Reading a nanobody interface on a PemK/MazF toxin

The surface this nanobody covers combines nonpolar side chains, exposed backbone and charged groups, spread over strands and the neighboring helices and loops. It belongs to a PemK/MazF family toxin of a type II toxin-antitoxin system from Chloroflexota, and the sequence may be just one domain of that protein.

Target sequence: MLERGDIVLARFPFTDRTGTKVRPVLILAEVPGPHRDFLVMFISSQLKQALAGINVILDTAHPAFLRTGLKTASVFKVAKVASLSESLIVGPIGQLDDEMFQVLIGRLVHLLQTGQLPTAD

Starting nanobody: EVQLAESGGGLVEPGGSLRLSCAASGRTSSIFMLGWGRQAPGKQRELVATINSFGSTNYVDSVKGRFTISRDNAKNTVYLQMNSLKPEDTAVYYCNAISLNPGRDIVESWGQGTQVTVSS

Numbering runs sequentially along each chain and follows no antibody scheme. All structures here are computed, and the effects on binding are judged from those models without any measurement. Each variant is built from, and compared with, the best design so far, called the reference.

1. What happens with N52F and I98Q together? In CDR2, N52 hydrogen-bonds to the backbone of the target's E86 and I89, while I98 in CDR3 rests on the target's R11 and V90. Result: The pair is predicted to be severely damaging, and no reliable binding pose emerges. Phenylalanine cannot make asparagine's side-chain hydrogen bonds, and glutamine puts a polar group near a valine. Either could be responsible.

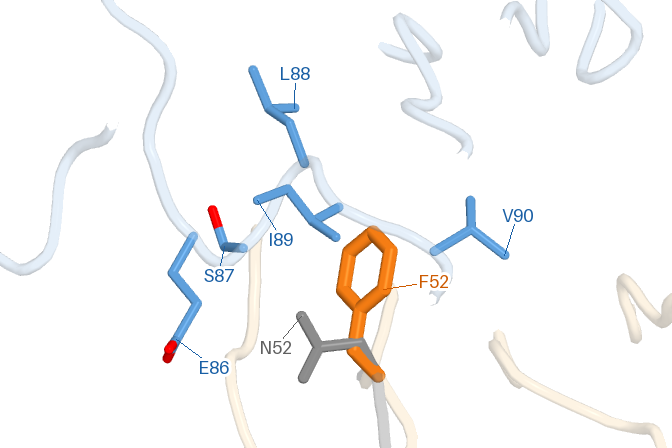
N52F near the target's E86, I89 and V90, with the variant laid onto the earlier pose (old side chain gray, new orange, target residues blue). Here and below, any dashes link polar atoms that lie close in one sampled model; some don't hold up in repeat predictions, and the text doesn't count them.

2. How do F32Q and F54Y fare? F32 in CDR1 lies against the target's V90 and G91, and F54 in CDR2 against its L2 and E86. Result: Predicted binding is greatly reduced, again without a dependable pose. Both replacements add polarity where a nonpolar ring sat, which may be the cost.

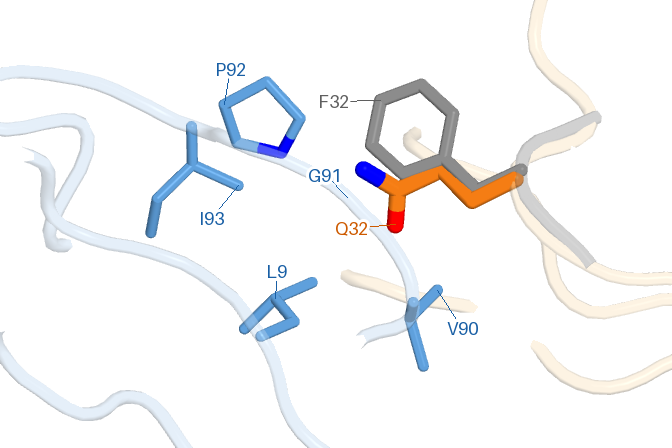
F32Q beside the target's V90 and G91, with the variant laid onto the earlier pose.

3. What about F32L with E108D? The first replaces the ring on the target's V90 and G91. The second shortens a CDR3 residue that forms a salt bridge with the target's R11. Result: The variant is predicted to bind better and becomes the reference. L32 keeps the ring's contacts, while D108 makes no lasting ones and the binder's N96 loses its hydrogen bond to R11. Elsewhere in CDR3, L100 gains contact with the target's I93, and R104 packs against its L66 and bonds to its L70 backbone. The loop may be settling more favorably, though neither replacement can be credited alone.

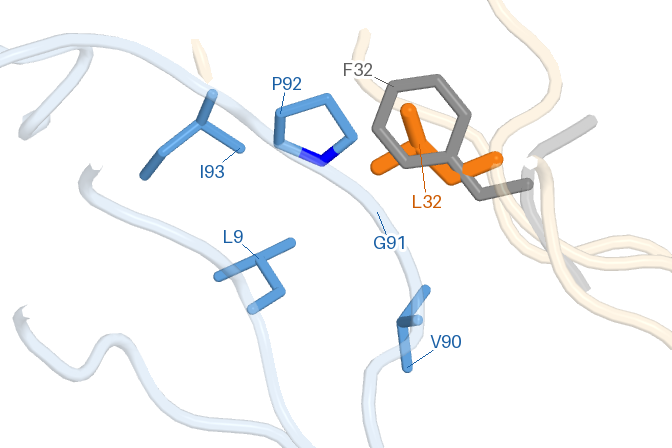
F32L beside the target's L9, V90 and G91.

4. What follows from F54I and L100I? F54 now touches the target's L2, E86 and P92, and L100 its I93. Result: This combination is predicted to be highly damaging and yields no trustworthy pose. Both positions stay hydrophobic, so shape is a likelier cause than polarity.

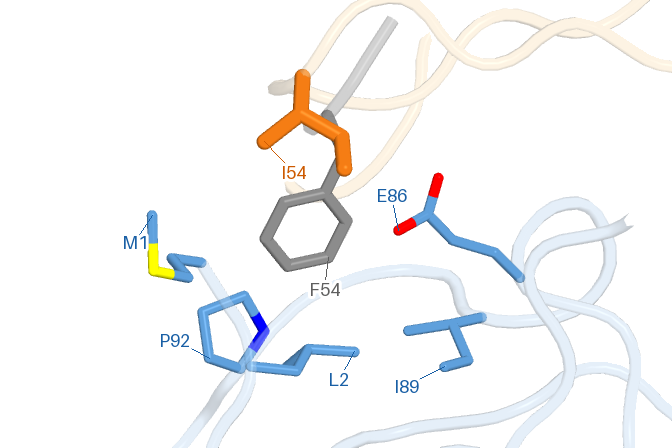
F54I near the target's L2, E86 and P92, with the variant laid onto the earlier pose.

5. How does the complex respond to L32V and I98Y? L32 covers the target's V90 and G91, and I98 also meets V90. Result: The variant is predicted to bind much worse and cannot be placed with confidence. Valine may reach too little of the strand, or tyrosine may crowd it.

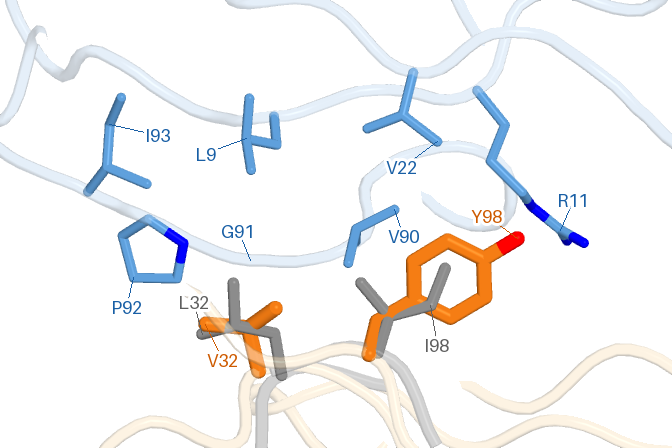
L32V and I98Y around the target's L9, R11, V90 and G91.

6. What do M33W and N58H do? M33 in CDR1 leans on the target's V90, while N58 in CDR2 only grazes its S87 and L88. Result: Predicted binding is sharply reduced. W33 reaches the target's R11 as well as V90, H58 brushes S87, and the binder's S53 gains a hydrogen bond to the V90 backbone. However, L32 loses the target's G91, so the large indole may be displacing its neighbor.

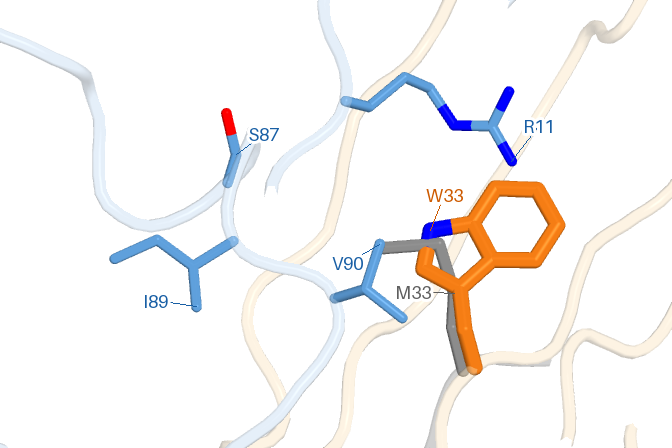
M33W beside the target's R11 and V90.

7. What is the effect of N52Y with D105N? N52 bonds to the backbone of the target's E86 and I89, and D105 in CDR3 forms a salt bridge with its K71. Result: The replacements are predicted to be severely damaging, leaving no credible pose. A ring replaces a compact hydrogen-bonding group and a charge pair is removed, so two anchors are probably weakened at once.

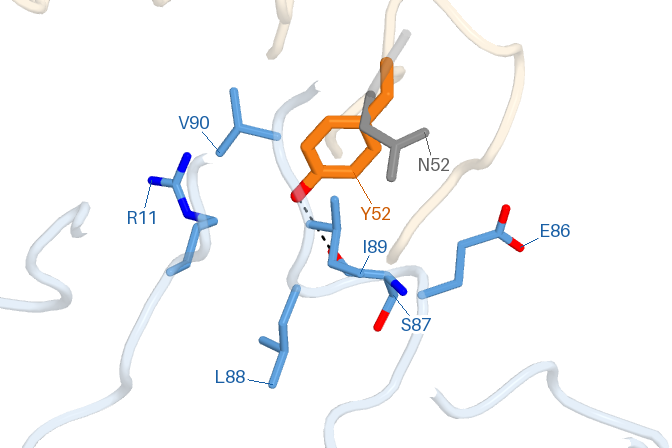
N52Y near the target's E86, I89 and V90.

8. How do F54E and S56R fare in CDR2? F54 packs against the target's L2, E86 and P92. S56 hydrogen-bonds to that same E86 and touches the target's S87. Result: The variant is predicted to bind worse, and it adopts a different pose. E54 has no stable partner, while R56 forms a salt bridge with the target's D6, bonds to its M1 backbone and rests on its P92. These contacts apparently fail to repay the loss of the original fit.

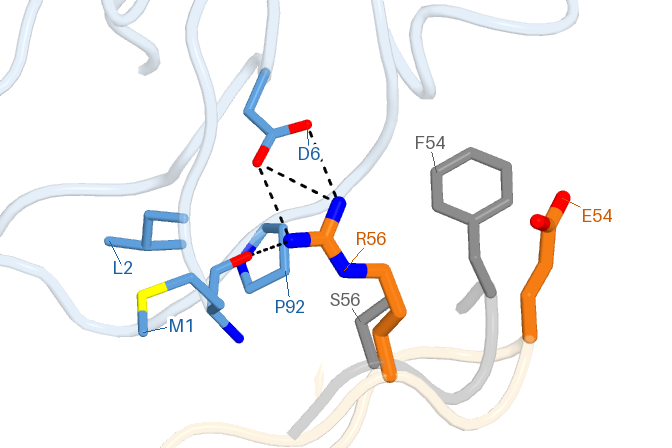
F54E and S56R near the target's M1, L2, D6 and P92, with the old binder laid onto the new pose.

9. What about F54L with N58D? F54 sits on the target's L2, E86 and P92, while N58 makes only glancing contact with its S87 and L88. Result: Predicted binding is improved, and this variant is the new reference. L54 retains L2 and E86, and D58 packs on S87 and forms a salt bridge with the target's R11. The binder's N52 gains packing against the target's I89, and S53 makes a backbone-to-backbone hydrogen bond with its V90. The smaller side chain, the new charge or both may seat CDR2 more snugly.

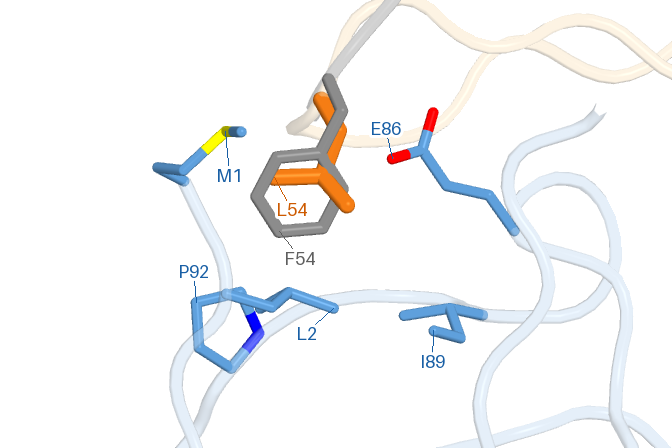
F54L beside the target's L2, E86 and P92.

10. What comes of T57I and R104M? T57 in CDR2 skims the target's S87. R104 hydrogen-bonds to the backbone of the target's L66 and L70 and lies against L66, G69 and K71. Result: The pair is predicted to be strongly damaging. I57 stays peripheral, and M104 keeps only G69. The framework's L47 picks up the target's G19, while L32 loses its G91. The likeliest cost is that methionine cannot donate hydrogen bonds to backbone carbonyls as arginine does.

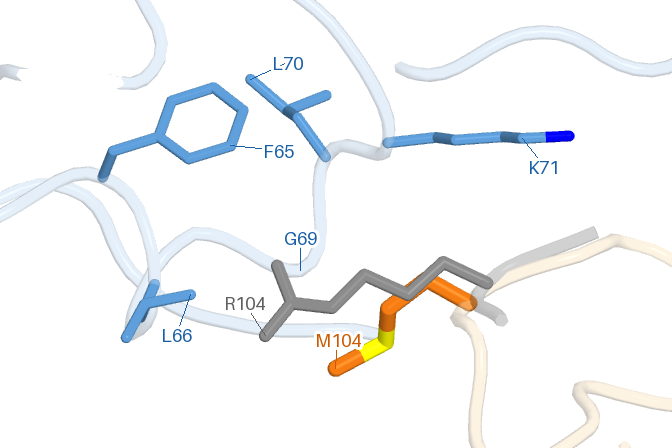
R104M near the target's L66, G69, L70 and K71.

11. How does the design respond to M33I and S53W? M33 now contacts the target's R11 and V90, and S53 pairs its backbone with that of V90. Result: Predicted binding is reduced. I33 keeps V90, and W53 spreads over the target's L2 and I89 through P92. But the backbone pairing disappears, along with the packing of the binder's N52 on I89 and V90. Added bulk may be lifting CDR2 from the strand.

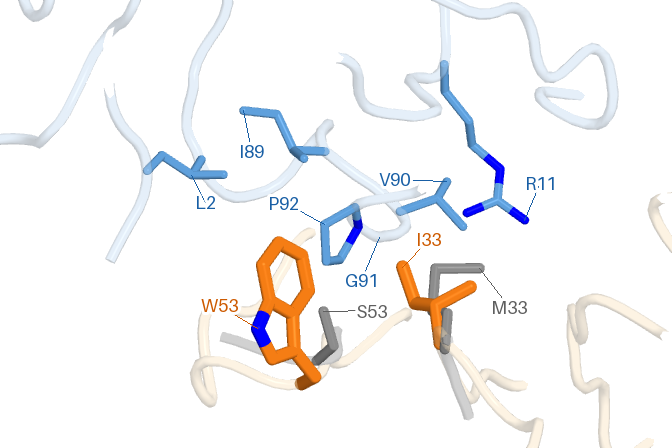
M33I and S53W around the target's L2, R11 and I89 through P92.

12. What happens with L32K and L54Y? L32 now touches the target's L9, V90 and G91, and L54 its L2 and E86. Result: The variant is predicted to bind far worse, and the pose shifts. K32 retains only V90, while Y54 keeps both partners and L47 reaches the target's R11. The binder's N52 loses its packing and S53 its backbone pairing. A charge on the nonpolar patch, or a larger ring in CDR2, could explain the displacement.

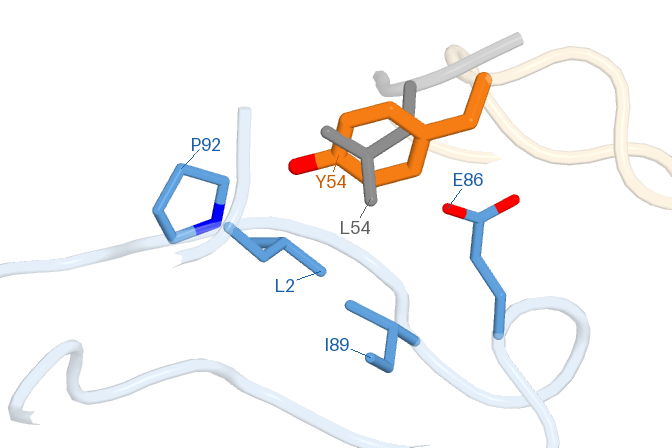
L54Y beside the target's L2 and E86.

13. What do M33A and L100V do? M33 lies on the target's R11 and V90, and L100 on its I93. Result: The pair is predicted to be advantageous and is carried forward as the reference. A33 still touches V90, while V100 only brushes the target's L9 and I93. The contacts do not explain the gain, although relief of crowding is possible.

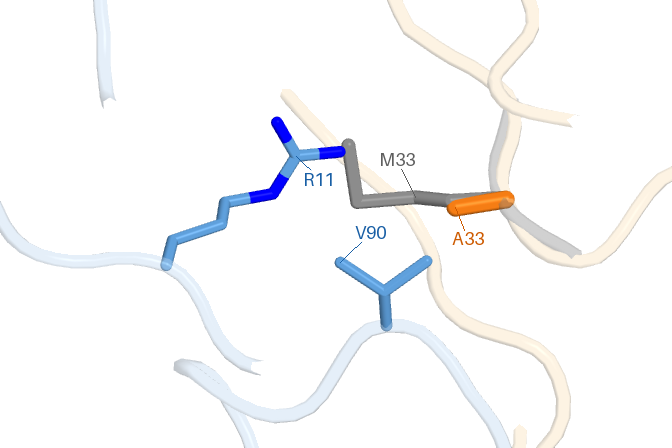
M33A beside the target's R11 and V90.

14. How do R104Y and I106V fare in CDR3? R104 bonds to the backbone of the target's L66 and L70, and I106 rests on its L9. Result: Predicted binding is greatly reduced. V106 keeps L9, but Y104 touches only the target's G69. The binder's A33 loses V90, and D105 no longer packs against K71. Arginine's missing hydrogen bonds are again the leading suspect.

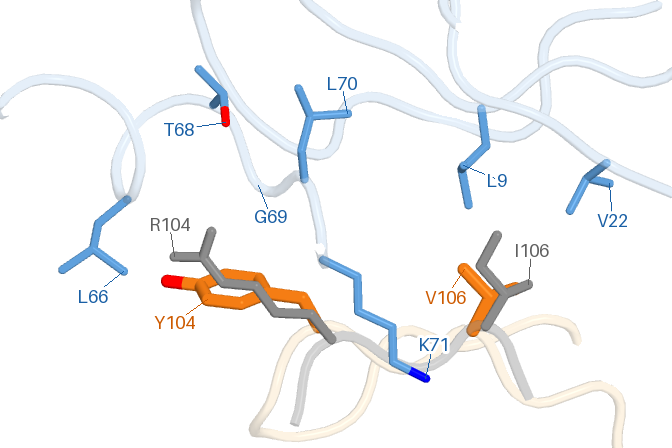
R104Y and I106V near the target's L9, L66, G69, L70 and K71.

15. What about L32H with R104M? L32 covers the target's L9, V90 and G91, and R104 engages its L66 and G69 through K71. Result: The variant is predicted to bind much worse. H32 loses L9 but bonds to the target's P92 backbone. M104 packs among the target's L9, P24, L70, K71 and I93, and V100 also packs on L9. Yet arginine's hydrogen bonds and the salt bridge from D105 to K71 are gone, and the new packing seems a poor substitute.

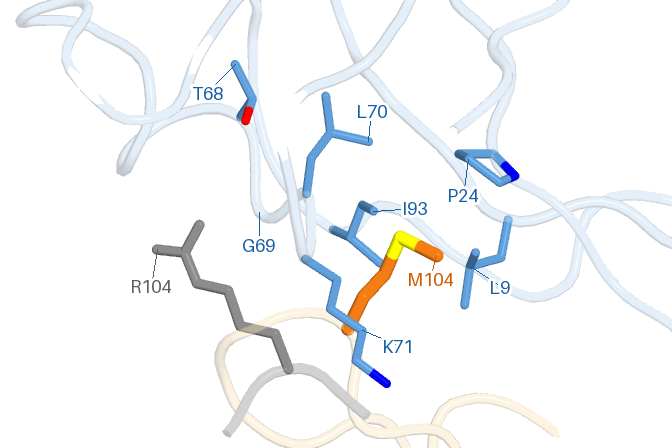
R104M among the target's L9, P24, L70, K71 and I93.

The best design is variant 13, which carries F32L, M33A, F54L, N58D, L100V and E108D. It has a confidently modelled interface and is predicted to bind far better than the starting nanobody.

Final sequence: EVQLAESGGGLVEPGGSLRLSCAASGRTSSILALGWGRQAPGKQRELVATINSLGSTDYVDSVKGRFTISRDNAKNTVYLQMNSLKPEDTAVYYCNAISVNPGRDIVDSWGQGTQVTVSS

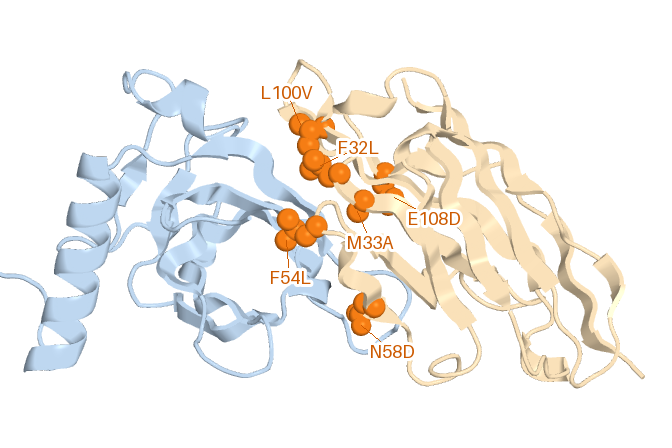
The final complex, with the target pale blue, the binder pale orange and side chains that differ from the start as orange spheres.

What does this target want from a binder? Replacements always came in pairs, so preferences at single positions are inferences. The predictions favor modest nonpolar side chains around the target's L9, V90 and G91, supplied by the binder's L32, A33, I98 and I106, along with leucine at 54 against the target's L2 and E86. Shape appears to matter, since variants with valine at 32 or isoleucine at 54 are predicted to bind much worse.

The predictions also favor compact polar residues in CDR2: N52 for the target's E86 and I89 backbone, S53 for its V90 backbone and S56 for E86. D58 rests on the target's S87, though its salt bridge to R11 is not seen in the final model. In CDR3, the models favor R104 for the target's L66 and L70 backbone and D105 for its K71. They argue against large rings at binder positions 33, 52, 53 and 98, tyrosine at 54, polar or charged residues at 32, and trading hydrogen bonds to the target's backbone for extra packing.